A methionine set between two glutamines in a loop is the most distinctive residue of the site examined here, on a DUF5678 domain-containing protein from Cyanobacteriota.

The target sequence was: MSKLMTFEEMKQLYPGEWLLIAYKNLDEQMQVIDGEVLAHSADQSDIYEVLSSIPEQPLAIEYVGKFTLVKSISRTC

The 89-residue starting minibinder was: HRPGIEPPEVTINPKGDVTIIVNLTDDKGKKYDFIRVIPIGHKIKDASVEWKVEGNELKVFIRVRYYDDNGKERVKDFTVVVDKDVKDQ

Folding the sequences together gives this model.
């Protein structure tokens, strides 16, 4: 049975996890609006393992939660 | 160990898909890939990618040139947003 979820629902269910999503709709910024979560794991390598066994289709790999980037800053001369 | 963003990669599937891979490194040195597979539905001539950080978002700009059903060359532009916090130090 298909479990179509909005991305907001995915964020509530899977905080801190990577998702493999068969998306149904993307917005104009290519953000997932909704889709089916095909796999989820705190370890991204589990997502790639599942990816090798599914057919080509519109897919996203996404992380639920904060991911802090530090901008590269040149060292002093 | 430089945390940051590697230039995004764009791969063209011969069957008309574009795969966008964004390689990120967090503040603990762990590496992550964010991926979008986007169907174009037509034979692709080429694609180009640019990126920038605006506010707390990483934006990736993709231009895809493809051939329509009549063989006429067309252009499709995308913006893909990787919604992550970006901090200044």
């Amino acid at each position: 049975m298909s479990k179509l979820m909005t991305f907001e629902e995915m964020k509530q269910l899977y905080p801190g996890e990577w998702l493999l999503i068969a998306y149904k709709n993307l917005d104009e910024q290519m953000q997932v609006i909704d889709g089916e979560v095909l796999a989820h794991s705190a370890d991204q390598s589990d997502i790639y393992e599942v990816l090798s066994s599914i057919p080509e289709q519109p897919l996203a790999i996404e992380y639920v939660g904060k991911f802090t980037l530090v901008k590269s800053i040149s060292r002093t001369c | 160990h430089r945390p940051g963003i590697e230039p995004p990669e764009v791969t063209i599937n011969p069957k008309g898909d574009v795969t966008i891979i964004v390689n990120l490194t967090d503040d603990k040195g762990k590496k992550y890939d964010f991926i979008r597979v986007i169907p174009i539905g037509h034979k692709i001539k080429d694609a180009s990618v640019e990126w920038k950080v605006e506010g707390n978002e990483l934006k990736v700009f993709i231009r895809v040139r493809y051939y329509d059903d009549n063989g006429k060359e067309r252009v499709k532009d995308f913006t893909v947003v990787v919604d992550k916090d970006v901090k200044d130090q």

Each round compared a variant with the parent sequence, the best design at that point. All structures and binding outcomes were computed, and none rests on an experimental measurement.

Round 1 made the change Arg36Ser in the binder's third strand. The starting design had no reliable bound model, so the arginine's partners were unknown. Predicted affinity fell relative to the parent sequence. The variant could not be placed with confidence either, leaving the loss unexplained.

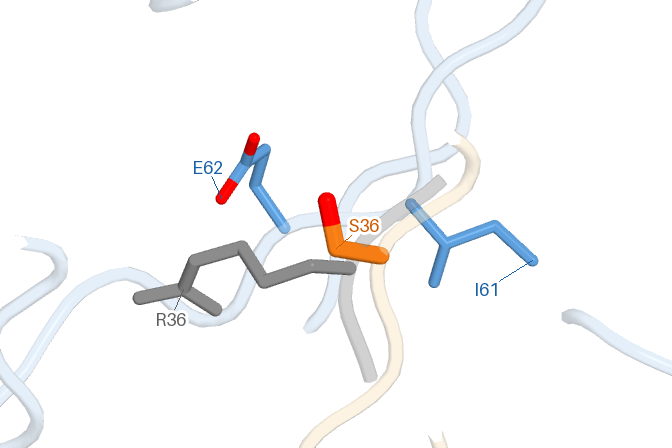
Arg36Ser near target Ile61 and Glu62, with the old binder laid onto the new pose, the old side chain gray, the new one orange and target residues blue. Each close-up shows one of several predicted models, with close polar atoms joined by dashes; the text counts only contacts that most of the models share.

Round 2 combined Asp33Ser/Ile38Leu in the same strand, again without known contacts. The likely result was worse binding. The complex remained ill defined, and the two effects could not be separated.

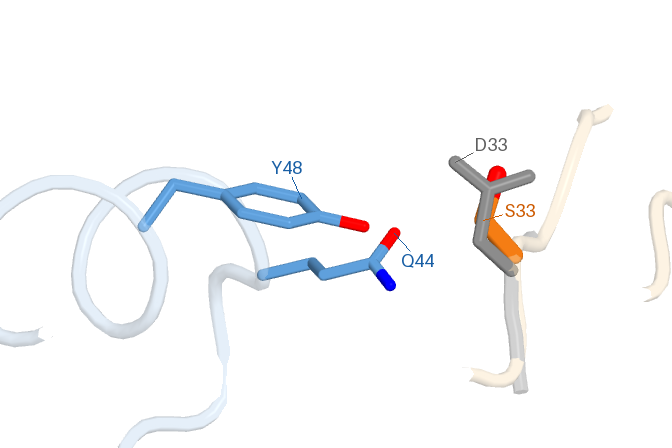
Asp33Ser beside target Gln44 and Tyr48.

Round 3 introduced Val37Met/Phe78Asn at hydrophobic positions in the third and sixth strands, whose partners were also undetermined. The modelled complex showed impaired binding, and no dependable geometry emerged to indicate why.

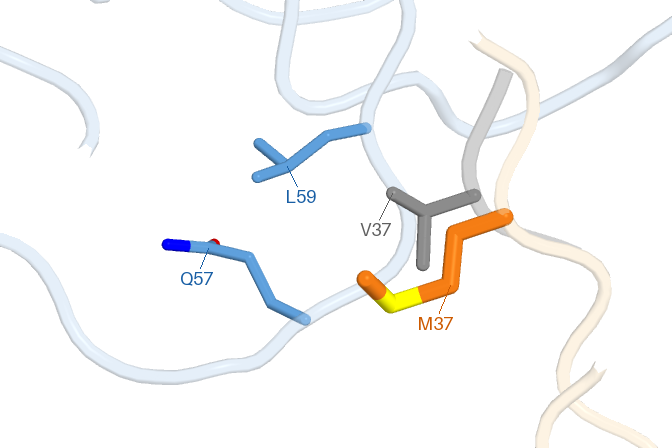
Val37Met beside target Gln57 and Leu59.

Round 4 assessed Phe34Lys, exchanging a third-strand aromatic ring of uncertain placement for a flexible, charged side chain. The binder was predicted to underperform the parent sequence. Lost hydrophobic surface may have been responsible, although no trustworthy pose supported this.

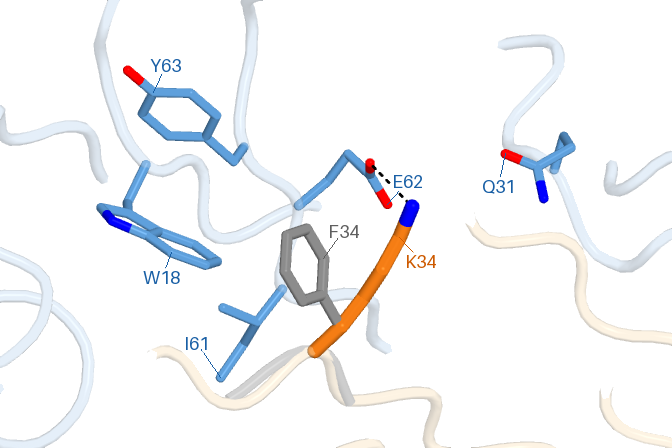
Phe34Lys among target Trp18, Gln31, Ile61, Glu62 and Tyr63.

Round 5 placed Val80Trp in the sixth strand, where the valine had no assignable contacts. Computed affinity was greatly improved, and the variant became the parent sequence. The binder now adopted a well-defined pose, with Trp80 against target Met30. The broad indole probably offered the flexible methionine a surface that valine was too small to supply.

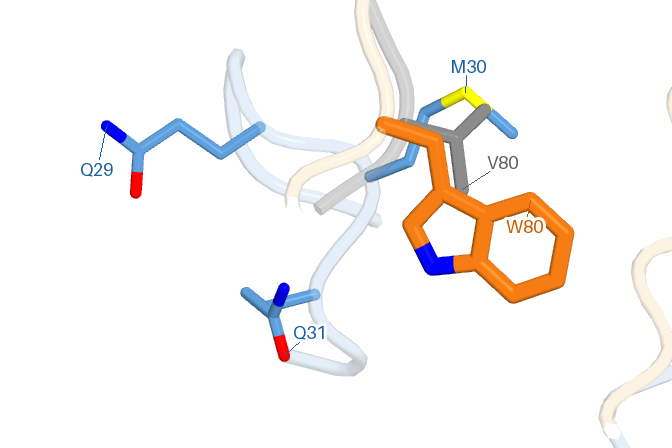
Val80Trp with target Gln29, Met30 and Gln31.

Round 6 tested Asp33Thr. The aspartate had packed against and hydrogen-bonded to target Tyr48, while its backbone bonded to target Gln44. The variant was expected to bind more avidly than the parent sequence and was carried forward. Thr33 kept the packing and made backbone hydrogen bonds to both helical residues, and the backbone of binder Gly55 gained a bond to target Lys71. Threonine's neutrality and preference for strands may both have helped.

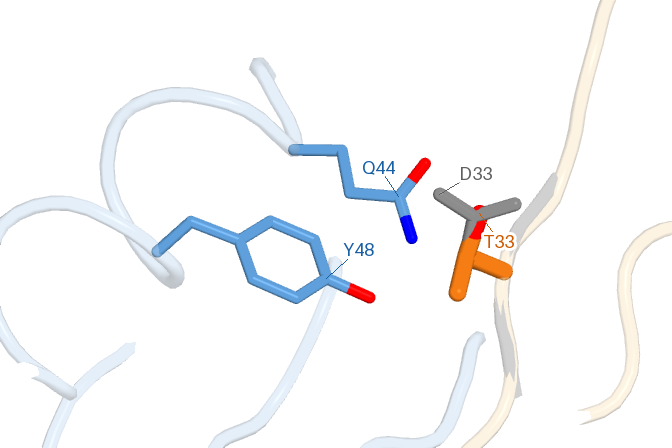
Asp33Thr with target Gln44 and Tyr48.

Round 7 made Asp26Ser in the second strand, where the aspartate had only grazed target Phe67 and Thr68. Predicted affinity dropped. Serine retained a faint contact with Thr68, while binder Asn13, Lys15 and Asp17 came to rest against target Glu56. Crowding the two acids may have been unfavorable, but the contacts gave no clear explanation.

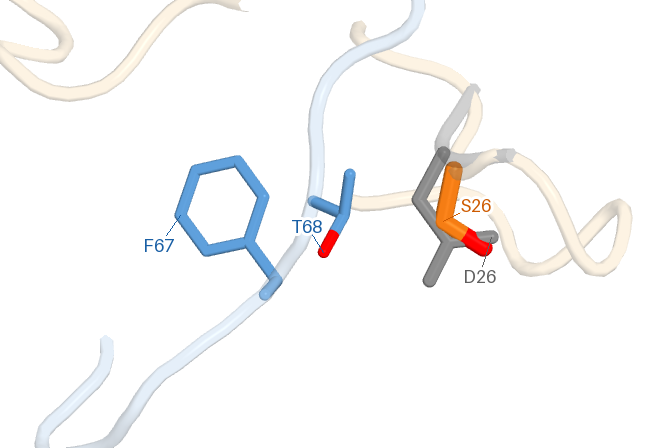
Asp26Ser near target Phe67 and Thr68.

Round 8 paired Tyr32His/Asp88Glu. The third-strand tyrosine had lain against target Trp18, Tyr63 and Phe67, and the loop aspartate had formed a salt bridge with target Lys71. Weaker binding was predicted. His32 lost Tyr63, Glu88 found no stable partner and the binder's Gly55 bond disappeared, although binder Phe78 reached target Met30. Either the smaller ring or the broken salt bridge could have accounted for the decline.

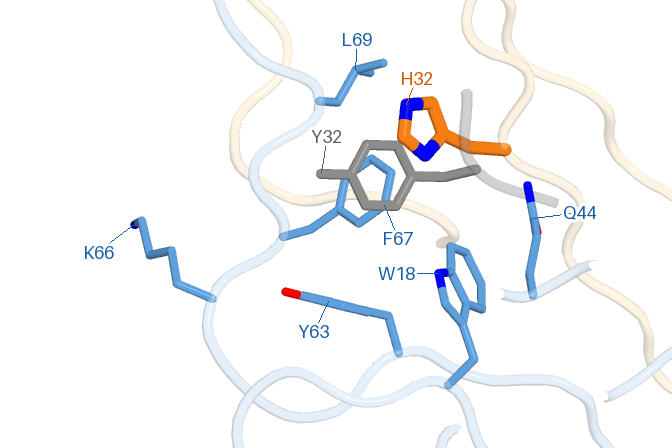
Tyr32His among target Trp18, Tyr63, Phe67 and neighboring residues.

Round 9 introduced Trp80His/Val81Ser. The tryptophan had covered target Met30, and the adjacent valine had packed against target Gln29, with backbone bonds to it and Gln31. The modelled complex showed severely impaired binding. No reliable pose remained, plausibly because two smaller, more polar residues could not hold this target loop.

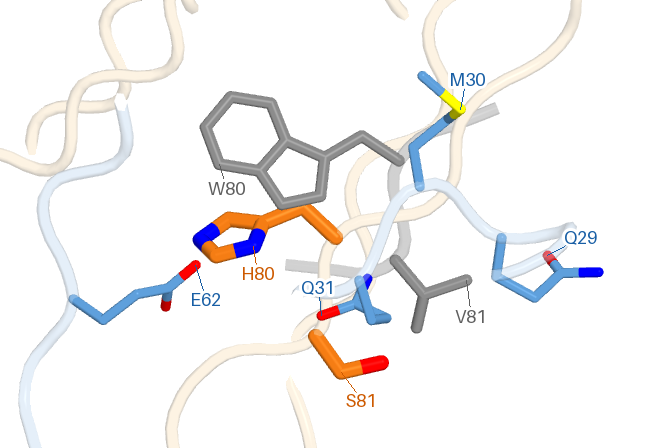
Trp80His/Val81Ser with target Gln29, Met30, Gln31 and Glu62.

Round 10 assessed Thr33Val at the threonine contacting target Gln44 and Tyr48. In the prediction, this binder fell short of the parent sequence. Valine preserved both the backbone bonds and the packing, so the contacts did not explain the result. Because the two residues are similar in shape, the hydroxyl may have mattered, although serine had brought no benefit alongside Ile38Leu in the starting design.

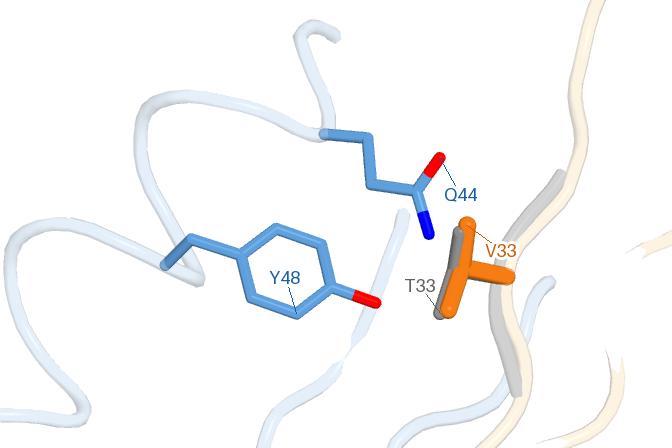
Thr33Val beside target Gln44 and Tyr48.

Round 11 combined Trp80Tyr/Lys87Leu, altering the partner of target Met30 and a loop lysine that had leaned on target Thr68 and paired its backbone with Leu69 and Lys71. Computed affinity was heavily compromised. In a shifted pose, Tyr80 still met Met30, joined by binder Ile20 and Phe78, but Leu87 merely brushed Thr68. Binder Gly55, Ile62 and Lys84 lost contacts, suggesting a broad disturbance attributable to neither change alone.

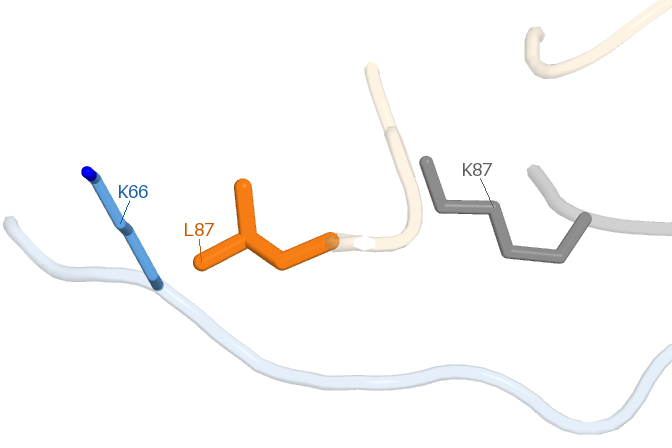
Lys87Leu near target Lys66, with the old binder laid onto the new pose.

Round 12 tested Val37Met/Asp88Leu. The valine had rested on target Leu59, with backbone bonds to it and Tyr23, and the aspartate had paired with target Lys71. The variant was expected to bind far less avidly than the parent sequence. Met37 kept the valine's contacts, whereas Leu88 offered Lys71 only packing, and binder Gly55 and Lys84 lost their hydrogen bonds. The missing charge pair was a plausible cause, though it was not isolated.

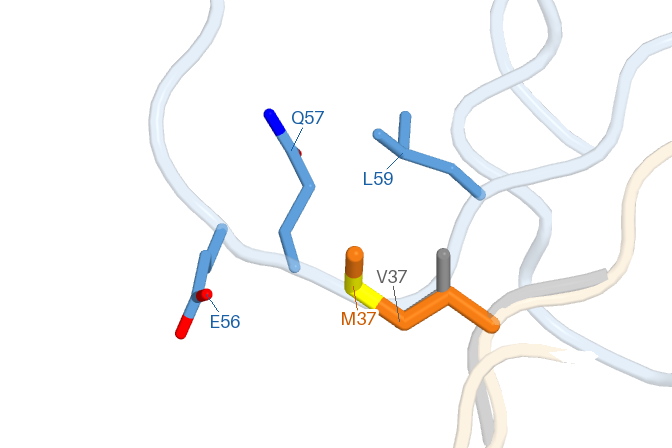
Val37Met with target Glu56, Gln57 and Leu59.

Round 13 made Arg2Tyr/Trp80Ile, replacing a loop arginine with no persistent partner and the tryptophan on target Met30. Predicted affinity fell sharply, and the binder could no longer be placed reliably. Isoleucine resembles the original valine, which suggested that hydrophobicity without a broad ring was insufficient, although Tyr2 may have contributed.

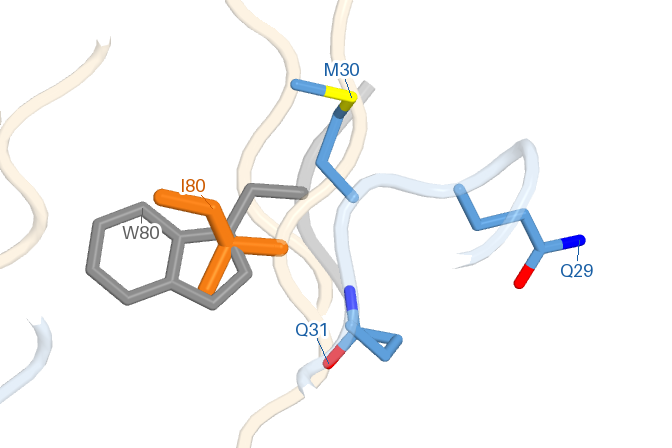
Trp80Ile with target Gln29, Met30 and Gln31.

Round 14 introduced Asp27Leu in a loop, where the aspartate had packed against target Thr68 and shared a backbone hydrogen bond with it. Binding was predicted to be about the same, and the parent sequence was retained. Leu27 settled on target Val70 instead, while binder Asn13 and Lys15 reached target Glu56. The new packing may have offset the lost bond.

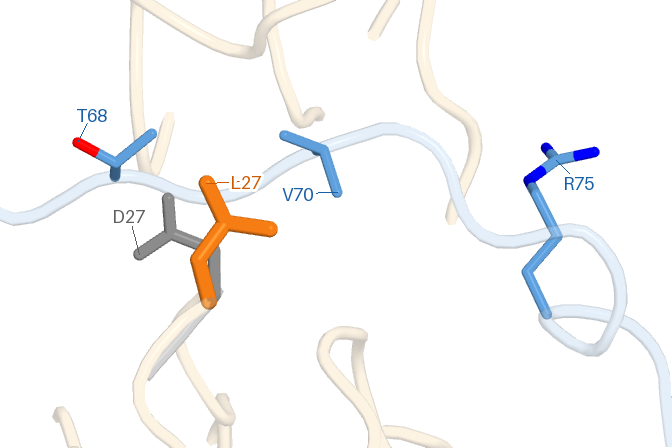
Asp27Leu near target Thr68, Val70 and Arg75.

Round 15 changed the residue on target Met30 by itself, as Trp80Gln. The modelled complex showed greatly impaired binding and lost its defined pose. This isolated the importance of the tryptophan, whose large nonpolar face an amide presumably could not replace.

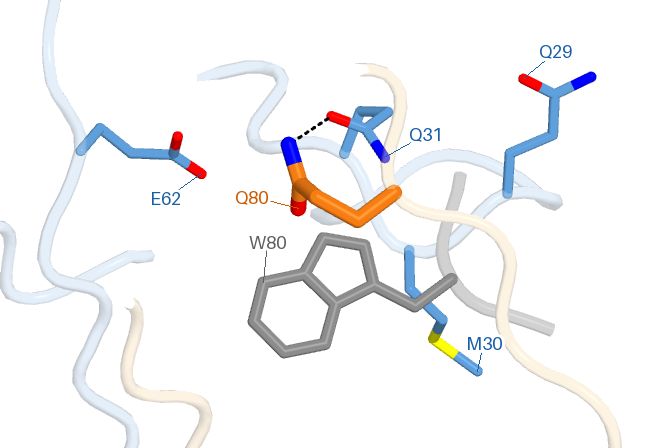
Trp80Gln with target Gln29, Met30, Gln31 and Glu62.

Round 16 assessed Lys87Leu alone, at the lysine engaging target Thr68, Leu69 and Lys71. The binder was predicted to underperform the parent sequence. Leu87 lost the backbone pairing and only skimmed target Phe67 and Leu69, and binder Gly55, Ile62 and Asp83 also lost contacts. The side chain apparently influenced whether the loop's backbone could align with the target.

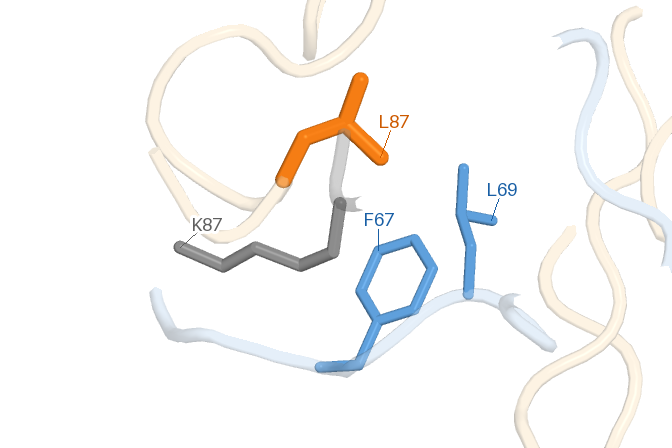
Lys87Leu near target Phe67 and Leu69, with the old binder superposed on the new pose.

Round 17 made Lys84Met in the same loop, where the lysine had hydrogen-bonded to target Gln29. Computed affinity was compromised. The pose shifted, with Met84 on target Leu69 and binder Val86 moving from Leu69 to Phe67, while binder Gly55 and Asp83 lost their hold on target Lys71 and Phe67, respectively. Trading a polar anchor for a hydrophobic group may have drawn the loop into a poorer arrangement.

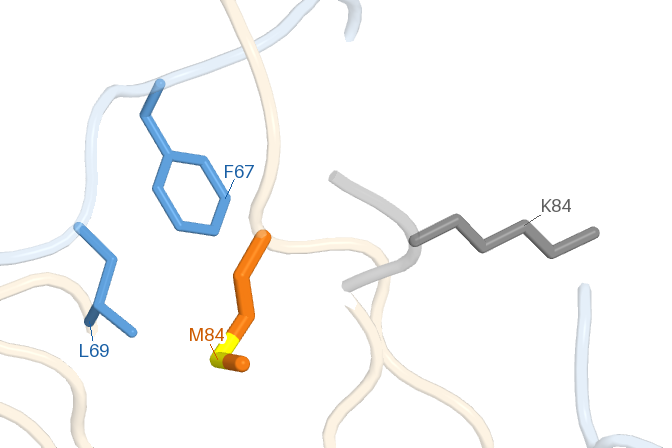
Lys84Met near target Phe67 and Leu69, with the old binder superposed on the new pose.

Round 18 paired Arg2Trp/Val37Pro, changing the unengaged arginine and the valine bonded to target Tyr23 and Leu59. The variant was expected to bind much less avidly than the parent sequence. Trp2 reached target Val70 and Lys71, and Pro37 packed against target Tyr23, Pro58 and Leu59, but the backbone bond to Leu59 vanished and binder Phe34 and Pro39 lost contacts. Proline lacks an amide hydrogen, and probably disrupted strand pairing beyond what extra packing could repay.

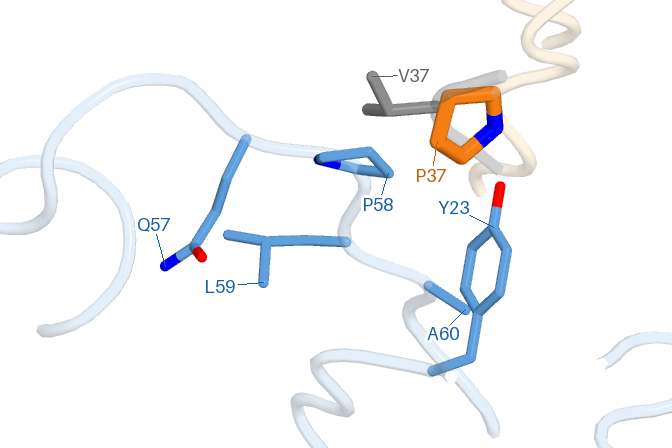
Val37Pro among target Tyr23, Gln57, Pro58, Leu59 and Ala60.

Round 19 tested Arg2Phe/Asp17Ser. The arginine had no lasting contact, and the second-strand aspartate sat near the like charge of target Glu56. Predicted affinity rose, and both changes were kept. Phe2 only grazed target Lys71, whereas Ser17 packed against Glu56 and hydrogen-bonded to it through backbone and side chain. Binder Asn13 and Lys15 also closed on Glu56. Replacing repulsion with hydrogen bonding was the likelier explanation, although neither change was tested alone.

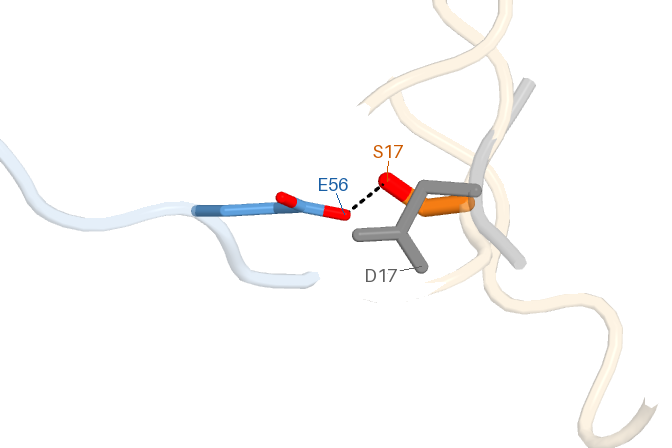
Asp17Ser beside target Glu56.

The best design overall carried Arg2Phe/Asp17Ser/Asp33Thr/Val80Trp. It had a confidently modelled interface and was predicted to bind far better than the starting design.

Its sequence was: HFPGIEPPEVTINPKGSVTIIVNLTDDKGKKYTFIRVIPIGHKIKDASVEWKVEGNELKVFIRVRYYDDNGKERVKDFTWVVDKDVKDQ

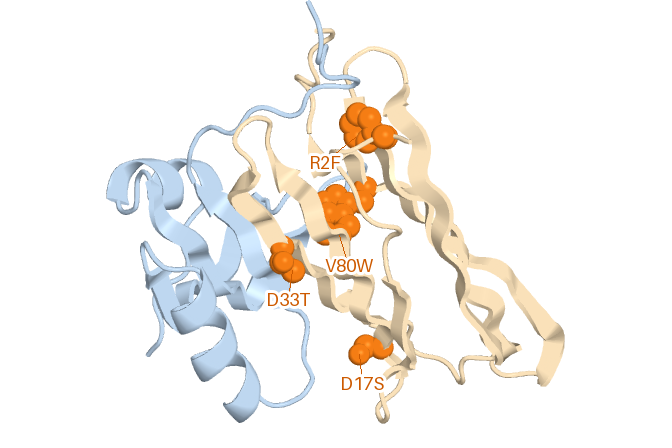
The final complex, with the target pale blue, the binder pale orange and side chains differing from the start as orange spheres.

Taken together, the predictions favored tryptophan at binder position 80 above all, enclosing target Met30 with binder Arg36, Ile38 and Ile62. Every variant that replaced it fared far worse. They also favored an intact third strand, with binder Ile35 and Val37 pairing their backbones with target Ile61 and Leu59. Along that strand, the preferred design presented aromatic Tyr32 and Phe34 to target Trp18, Tyr63 and Phe67, threonine at position 33 to target Tyr48, and positively charged Arg36 to target Glu62.

Around this core, the predictions favored polar binder residues: a small, neutral hydrogen-bond donor at position 17 facing target Glu56, lysine at 84 for target Gln29, lysine at 87 where the backbone paired with target Leu69 and Lys71, and aspartate at 88 for the salt bridge to Lys71. Position 27 tolerated leucine, and the role of position 2 remained unresolved. The models argued against proline in the pairing strand, hydrophobic replacements for the charged residues at 84, 87 and 88, and, more tentatively, an acid beside target Glu56.